An antibody Fv against a bacterial transposase IS30-like HTH domain-containing protein

The starting design is an antibody Fv that meets its target, a bacterial transposase IS30-like HTH domain-containing protein, mainly through the heavy chain.

Starting design: VH: EVQLQQSGPELVKPGASVKMSCKASGYTFTRGFMHWVKQKPGQGLEWIGYIIPFTDTVKYNEKFKGKATLTSDKSSSTAYMELSSLTSEDSAVYYCARGFVLSYWGQGTLVTVSA VL: DIVMTQSPATLSVTPGDRVSLSCRASQSIDKNLHWYRQKSHESPRLLIKYATSLQSGIPSRFSGSGSGSDFTLSINSVEPEDVGVYYCQNGGPLPYTFGSGTKLEIK

Target: MATYPSLVKKRMRTFYRSLNERDRRHYAAIEALKLGHGGIGYISQVLGCDQKTISREITELESDIEPSDPLRKKEEAVNA

Computed backbone of the complex, before any changes:
Amino acid sequence: MATYPSLVKKRMRTFYRSLNERDRRHYAAIEALKLGHGGIGYISQVLGCDQKTISREITELESDIEPSDPLRKKEEAVNA
Amino acid sequence: EVQLQQSGPELVKPGASVKMSCKASGYTFTRGFMHWVKQKPGQGLEWIGYIIPFTDTVKYNEKFKGKATLTSDKSSSTAYMELSSLTSEDSAVYYCARGFVLSYWGQGTLVTVSA
Amino acid sequence: DIVMTQSPATLSVTPGDRVSLSCRASQSIDKNLHWYRQKSHESPRLLIKYATSLQSGIPSRFSGSGSGSDFTLSINSVEPEDVGVYYCQNGGPLPYTFGSGTKLEIK
Repeated sequence: MATYPSLVKKRMRTFYRSLNERDRRHYAAIEALKLGHGGIGYISQVLGCDQKTISREITELESDIEPSDPLRKKEEAVNA
Repeated sequence: EVQLQQSGPELVKPGASVKMSCKASGYTFTRGFMHWVKQKPGQGLEWIGYIIPFTDTVKYNEKFKGKATLTSDKSSSTAYMELSSLTSEDSAVYYCARGFVLSYWGQGTLVTVSA
Repeated sequence: DIVMTQSPATLSVTPGDRVSLSCRASQSIDKNLHWYRQKSHESPRLLIKYATSLQSGIPSRFSGSGSGSDFTLSINSVEPEDVGVYYCQNGGPLPYTFGSGTKLEIK
């Protein structure tokens, strides 16, 4: 897996921080999926977000599940 | 319900370009992937690539690099594919399909390349 | 690219028959195998995702099995509306690839 240059990581963090919470999770999941093996760990490190949150969002994307009520979704996805 | 409405059929000459559209409704357009698939008359399916509208990230099947260009417009919830330098080999139905797994398909756009 | 080999090429059956369609990947794709049906003059429709998971809205007479490189789509009682071409798809390593299809006909 290739590592990103510092400029790219800075741009990713800037974009990530501009997003609301739902879009942050989606962005992190998309970026992790693009990297394949090891992507969850790397994106967690780059963006400073929780690996379980990324993993859960990826599972929803791979199943073509639309996010529901954020409170209910977070509660039900505890094992994602 | 998820719906993908594709633009109408195209009759074009060799060497020209064509740009077709896929308008999405019934889901959050910026969530997930939009794929494009080619089917020549009486033949099977070929994956062209996908676009991720949220980031405008594109991944191409190498066979279609230089042939196909994928874009999207978030404000109209529409994905586009442009085919360049058309030849008779490009005559086919082209589908858009939404999802990580190709869960929902448009009705297809017929492209006929004829001298 | 992963080659997806489907057999038989054509399958002629009587309504009510139990049928099985075979799909082999040229290398392991784990459970990243998806099945579609395309009726005449229609777009493909997803039937089974991840080898075994029935897509919402698909009748329960359809089922999938397999993992690795050998996969099967089963229809436990074929109905006339099941005529069409069935495709398997590698959804694991890119590029995604499809098999050449099995045409299901009613005698």

Numbering is sequential along each chain, and binder residues are marked heavy or light. Heavy Phe33, Ile52 and Phe54 cover a largely hydrophobic, helical face of the target that includes Tyr27, Ile30 and Leu33. Heavy Arg98 and Ser103 and light Lys49 and Tyr50 meet an acidic stretch, target Glu62 to Glu66. All structures and outcomes here are computed, with nothing measured in an assay. Each variant is compared with the baseline, the best design up to that point.

1. What follows from heavy Gly32Arg + heavy Phe100Leu + light Leu94Gln? The glycine backbone hydrogen-bonds to target His26, the phenylalanine touches target Leu33 and Glu62 while its backbone bonds to Asp64, and the light leucine has no steady partner. Predicted affinity rises, and this becomes the baseline. Heavy Arg32 bonds to the target Ile65 backbone in place of heavy Arg31, heavy Leu100 lies against target Leu33, Leu61 and Glu62, and heavy Arg98 gains a salt bridge to target Asp64. Added positive charge plausibly suits this acidic stretch, though no single change can be credited.

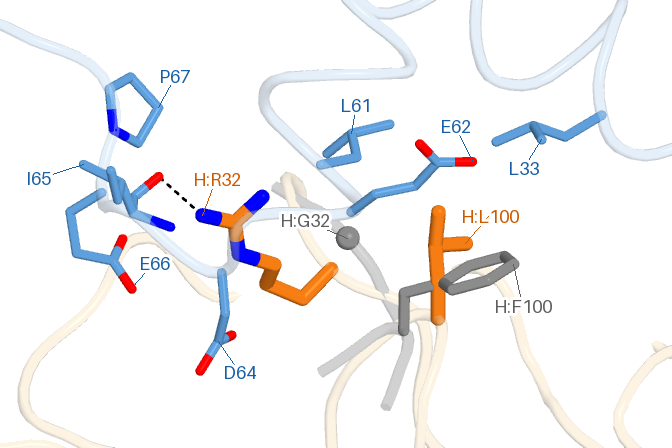
Heavy Gly32Arg + heavy Phe100Leu, with old side chains gray and new ones orange, near target Leu33, Leu61, Glu62 and Ile65 in blue. Each close-up shows one of several predicted models, with close polar atoms joined by dashes; the discussion ignores those that don't recur across predictions.

2. Does light Asn32Lys matter, at a position with no steady target contact? The score is about level, so the baseline stands. The lysine finds no partner either, and new contacts from heavy Arg32 to target Leu61 and Asp64 bring no evident benefit.

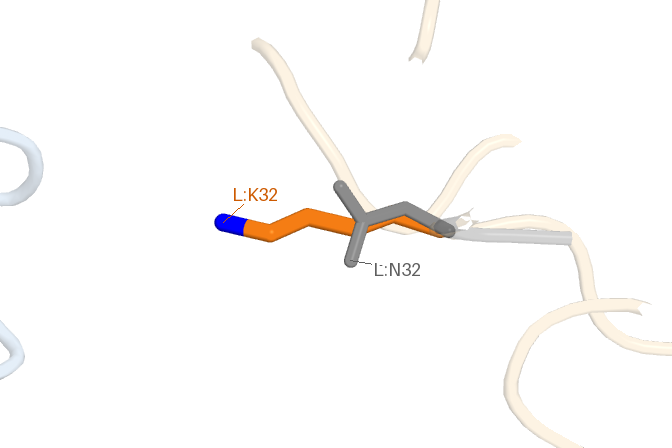
Light Asn32Lys, with no target residue near enough to draw.

3. What does heavy Phe54Val do, given that the ring sits among target Phe15, Leu19, Asp23, His26, Tyr27 and Ile30? The variant is far inferior by the score. It cannot be placed reliably on the target, probably because valine is too small to fill the space the ring occupies.

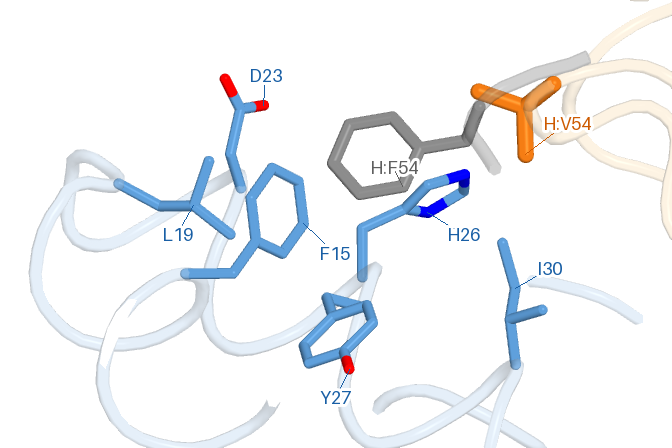
Heavy Phe54Val among target Phe15, Leu19, Asp23, His26, Tyr27 and Ile30.

4. How does heavy Arg31Gln + heavy Phe33Leu + heavy Thr57Asn fare? The arginine forms salt bridges with target Asp23 and Glu57, the phenylalanine touches target Leu33, and the threonine hydrogen-bonds to target Lys34. It comes out far behind in the prediction, with no dependable binding arrangement. Losing both a charge and an aromatic surface could explain this, but the effects cannot be separated.

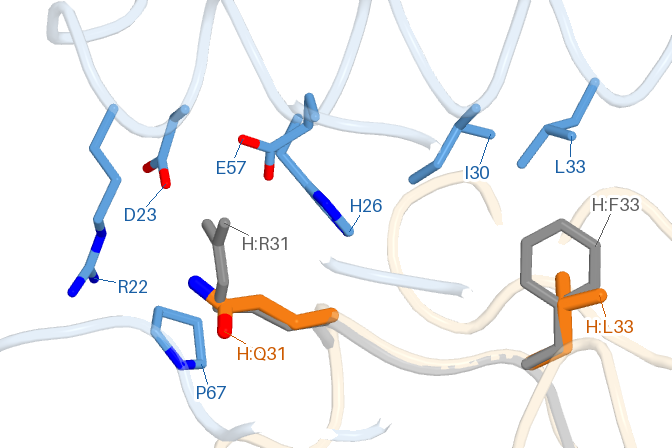
Heavy Arg31Gln + heavy Phe33Leu laid onto the earlier design's pose, near target Asp23, Ile30, Leu33 and Glu57.

5. Where does heavy Arg31Tyr + heavy Tyr104Leu + light Tyr50Asp land? The arginine pairs with target Asp23 and Glu57, while the heavy and light tyrosines rest against target Asp64 and Glu62 respectively. Predicted affinity falls. Heavy Tyr31 offers a hydrogen bond to target Asp23 in place of the salt bridges, heavy Leu104 loses touch, and light Asp50 sits close to target Glu62. Weaker attraction and new repulsion may both contribute.

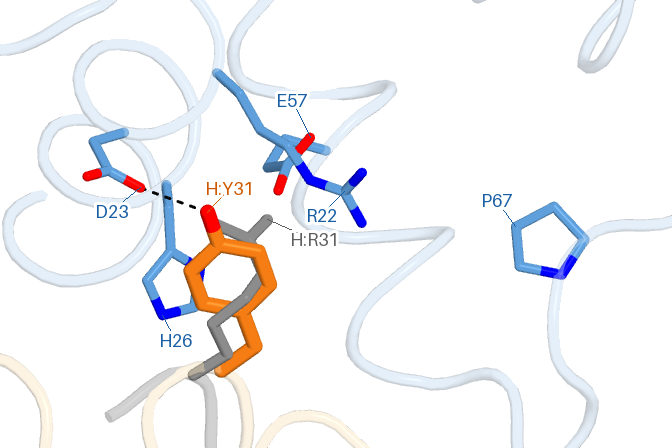
Heavy Arg31Tyr beside target Arg22, Asp23, His26 and Glu57.

6. What comes of heavy Tyr27Leu, where the tyrosine only grazes target Glu66? Predicted affinity falls sharply, and the placement of the Fv becomes uncertain. So slight a contact does not explain the loss; the ring may instead support the shape of CDR-H1.

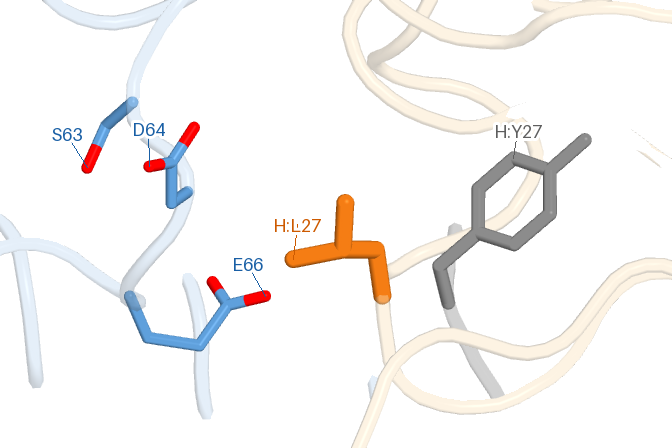
Heavy Tyr27Leu near target Ser63, Asp64 and Glu66.

7. How does heavy Ile52Asn + heavy Phe54Tyr compare? The isoleucine touches target Ile30 and Lys34, and the phenylalanine fills the site around target Phe15 and Leu19. By the score, the pair is greatly inferior, and no trustworthy complex emerges. Both changes bring polar groups to a mostly nonpolar surface, where burying them is likely costly, though either could be responsible.

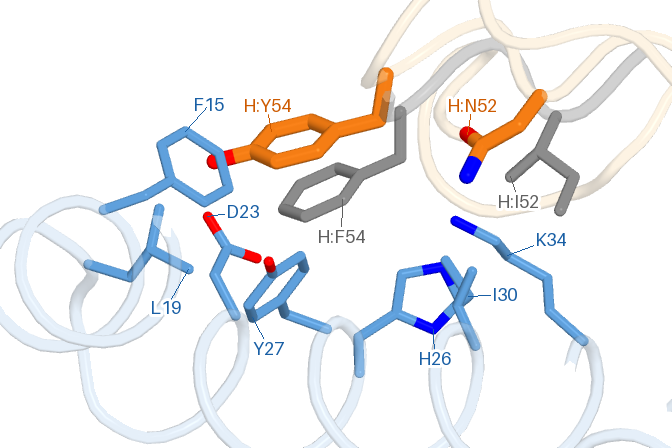
Heavy Ile52Asn + heavy Phe54Tyr laid onto the earlier design's pose, near target Phe15, Leu19, Tyr27, Ile30 and Lys34.

8. What happens with heavy Thr30Ile + heavy Leu100Ile? The threonine backbone bonds to target His26, and the leucine nestles against target Leu33, Leu61 and Glu62. The prediction puts this variant far behind and leaves its position unresolved. Isoleucine branches closer to the backbone than leucine or the original phenylalanine and may fit heavy position 100 poorly, but a disturbed CDR-H1 is also possible.

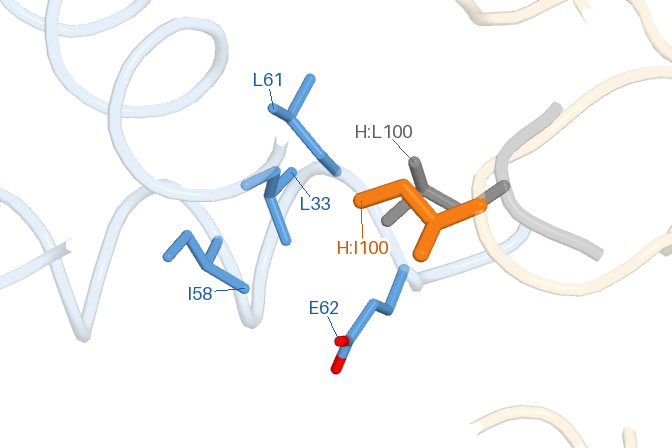
Heavy Leu100Ile beside target Leu33, Ile58, Leu61 and Glu62.

9. What is the effect of light Gly92Asn + light Pro95Leu, when neither old residue steadily touches the target? The variant is superior by the score and becomes the baseline. The new residues also lack steady contacts, but light Pro93 now reaches target Leu33 and light Gln94 reaches target Leu35. Meanwhile heavy Thr30 loses its bond to target His26, and heavy Thr57 eases off target Lys34. Replacing glycine and proline alters backbone preferences, which may reshape CDR-L3 and bring their neighbours to the target.

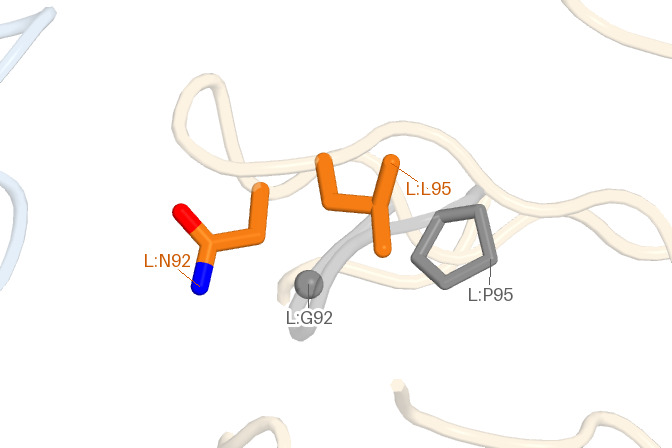
Light Gly92Asn + light Pro95Leu, with no target residue within drawing range.

10. How does heavy Tyr27Arg + light Pro93Arg turn out, with the tyrosine lying against target Glu66 and the proline against target Leu33? Predicted affinity falls steeply, and the complex cannot be modelled with confidence. As with leucine at heavy position 27, the missing ring may be the cause, although the light chain change could also do harm.

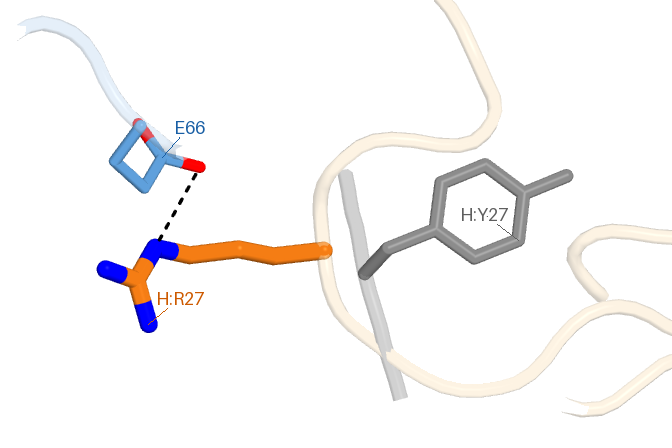
Heavy Tyr27Arg next to target Glu66.

11. What does heavy Arg98Met bring, replacing a residue that forms salt bridges with target Asp64 and Glu66? It comes out behind in the prediction. The Fv shifts: heavy Met98, Val2 and Tyr27 gather against target Ile65, and heavy Phe54 loses target Phe15. The new nonpolar contacts apparently do not make up for the lost charge pairing.

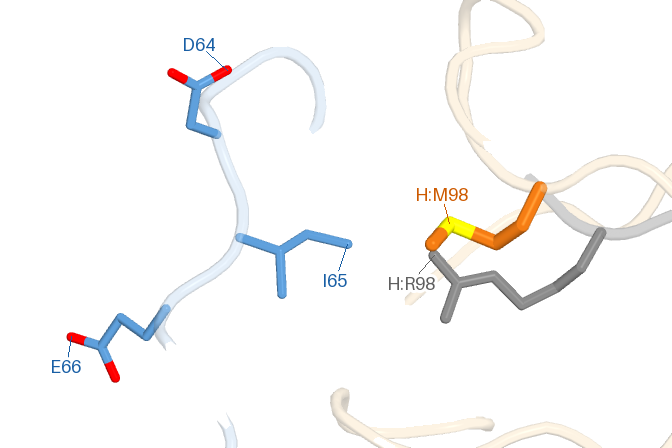
Heavy Arg98Met by target Asp64, Ile65 and Glu66.

12. How does heavy Thr57Asp fare, now that the threonine only brushes target Lys34? Predicted affinity rises, and the change joins the baseline. The aspartate forms a salt bridge with that lysine, and heavy Thr30 regains its backbone bond to target His26. The attraction seems to outweigh repulsion from nearby target Glu31.

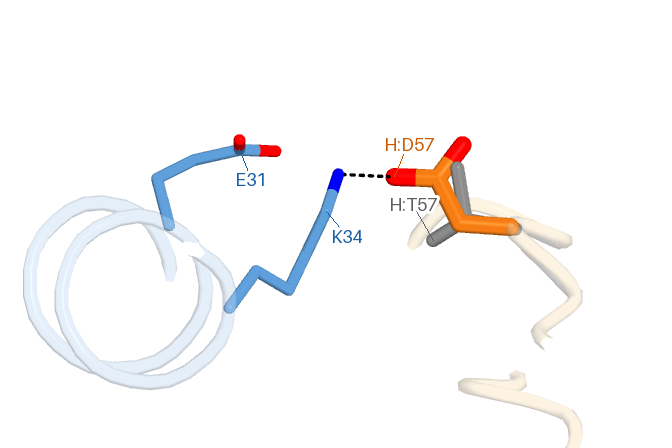
Heavy Thr57Asp with target Glu31 and Lys34.

13. What results from heavy Arg31Glu + light Pro93Lys? The arginine pairs with target Glu57 but lies near the like charge of target Arg22, and the proline just reaches target Leu33. This variant is far inferior by the score. Heavy Glu31 pairs with target Arg22, yet gives up target Glu57 and sits close to target Asp23, while light Lys93 has no steady partner. The target's acids probably matter more here than its arginine, though the light chain change may share the blame.

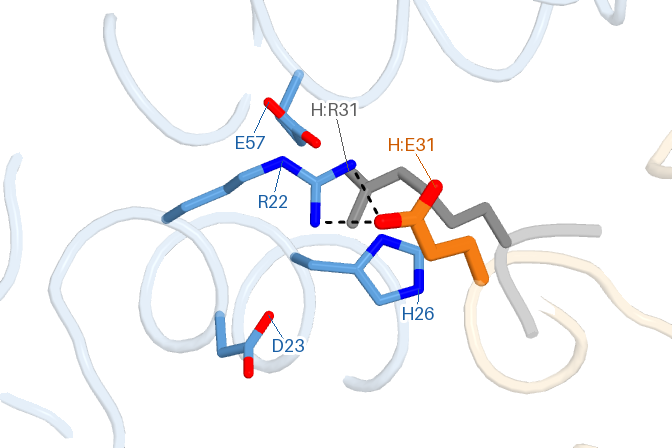
Heavy Arg31Glu among target Arg22, Asp23, His26 and Glu57.

14. What about light Pro93Ile alone, at the same glancing contact with target Leu33? Predicted affinity is essentially unchanged, and the baseline keeps proline. Isoleucine meets that leucine more fully, but heavy Phe33 loses target Ile30, so gain and loss may cancel.

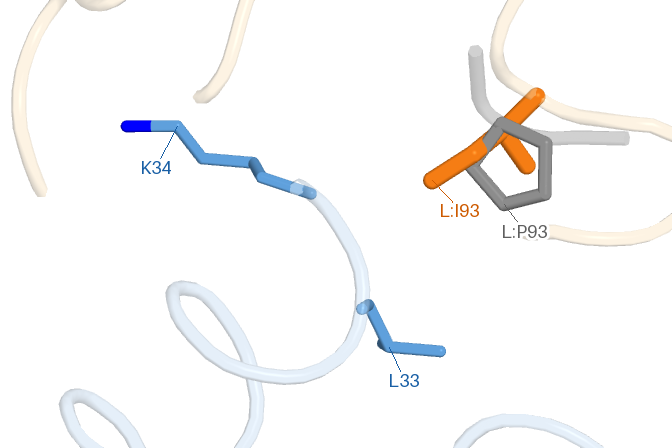
Light Pro93Ile near target Leu33 and Lys34.

15. Where does heavy Val101Ala + light Asn32Lys place, with neither old residue in steady contact? It comes out ahead in the prediction and becomes the baseline. Neither new residue finds a steady partner, but light Gln94 gains a hydrogen bond to the target Leu35 backbone as heavy Arg32 loses its bond to target Ile65. The lysine alone makes little difference in variant 2, which hints that the smaller alanine lets the loops settle, although the baseline differs between those tests.

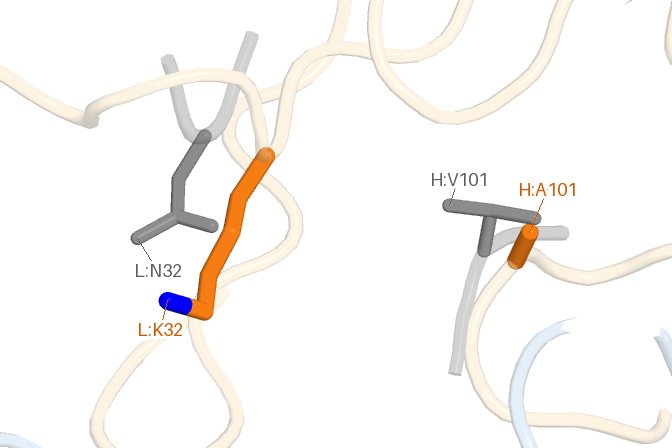
Heavy Val101Ala + light Asn32Lys, with no target residue close enough to show.

16. Does light Ser56Asn alter the prediction, given that the serine touches target Leu71? The two designs are about even by the score, so serine stays. Asparagine loses the contact while heavy Arg32 recovers its bond to the target Ile65 backbone, suggesting that these interactions are minor or offset each other.

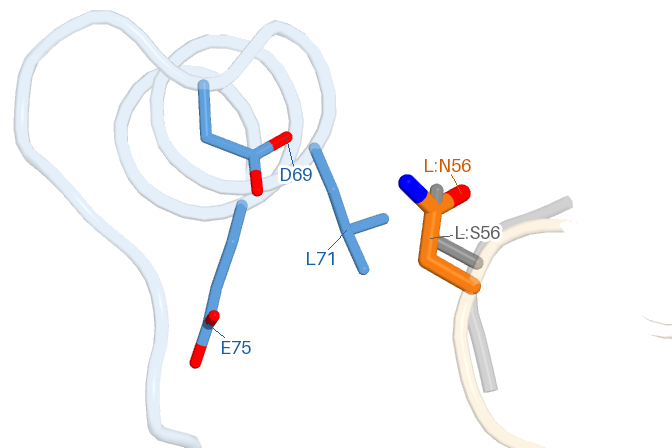
Light Ser56Asn near target Asp69, Leu71 and Glu75.

The best design is variant 15, which comes out far ahead of the start in the prediction and has a confidently modelled interface. It carries heavy Gly32Arg + Thr57Asp + Phe100Leu + Val101Ala and light Asn32Lys + Gly92Asn + Leu94Gln + Pro95Leu.

Final design: VH: EVQLQQSGPELVKPGASVKMSCKASGYTFTRRFMHWVKQKPGQGLEWIGYIIPFTDDVKYNEKFKGKATLTSDKSSSTAYMELSSLTSEDSAVYYCARGLALSYWGQGTLVTVSA VL: DIVMTQSPATLSVTPGDRVSLSCRASQSIDKKLHWYRQKSHESPRLLIKYATSLQSGIPSRFSGSGSGSDFTLSINSVEPEDVGVYYCQNGNPQLYTFGSGTKLEIK

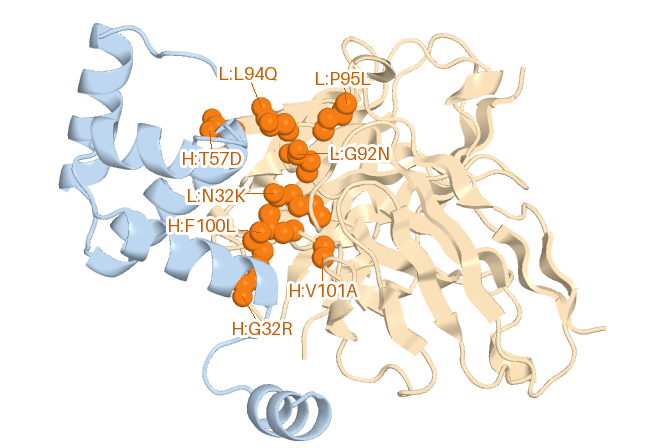
The whole final complex, with the target pale blue, the binder pale orange and side chains that differ from the start as orange spheres.

The predictions favor nonpolar side chains against the target's helices. Heavy Phe54 belongs in the site around target Phe15, Leu19 and Tyr27, with heavy Phe33 and Ile52 over target Ile30 and heavy Leu100 against target Leu33 and Leu61. Around this core they favor matched charges: heavy Arg31 toward target Asp23 and Glu57, heavy Arg32 and Arg98 toward target Asp64 and Glu66, and heavy Asp57 toward target Lys34. They also favor keeping heavy Tyr27, and a CDR-L3 that brings light Pro93 and Gln94 to target Leu33 and Leu35.

Single changes argue against shrinking heavy Phe54, removing the ring of heavy Tyr27 or neutralizing heavy Arg98. Combined changes argue, less certainly, against polar groups at heavy positions 52 and 54, loss of the positive charge at heavy 31, isoleucine at heavy 30 or 100, a basic residue at light 93, and an acid at light 50 beside target Glu62.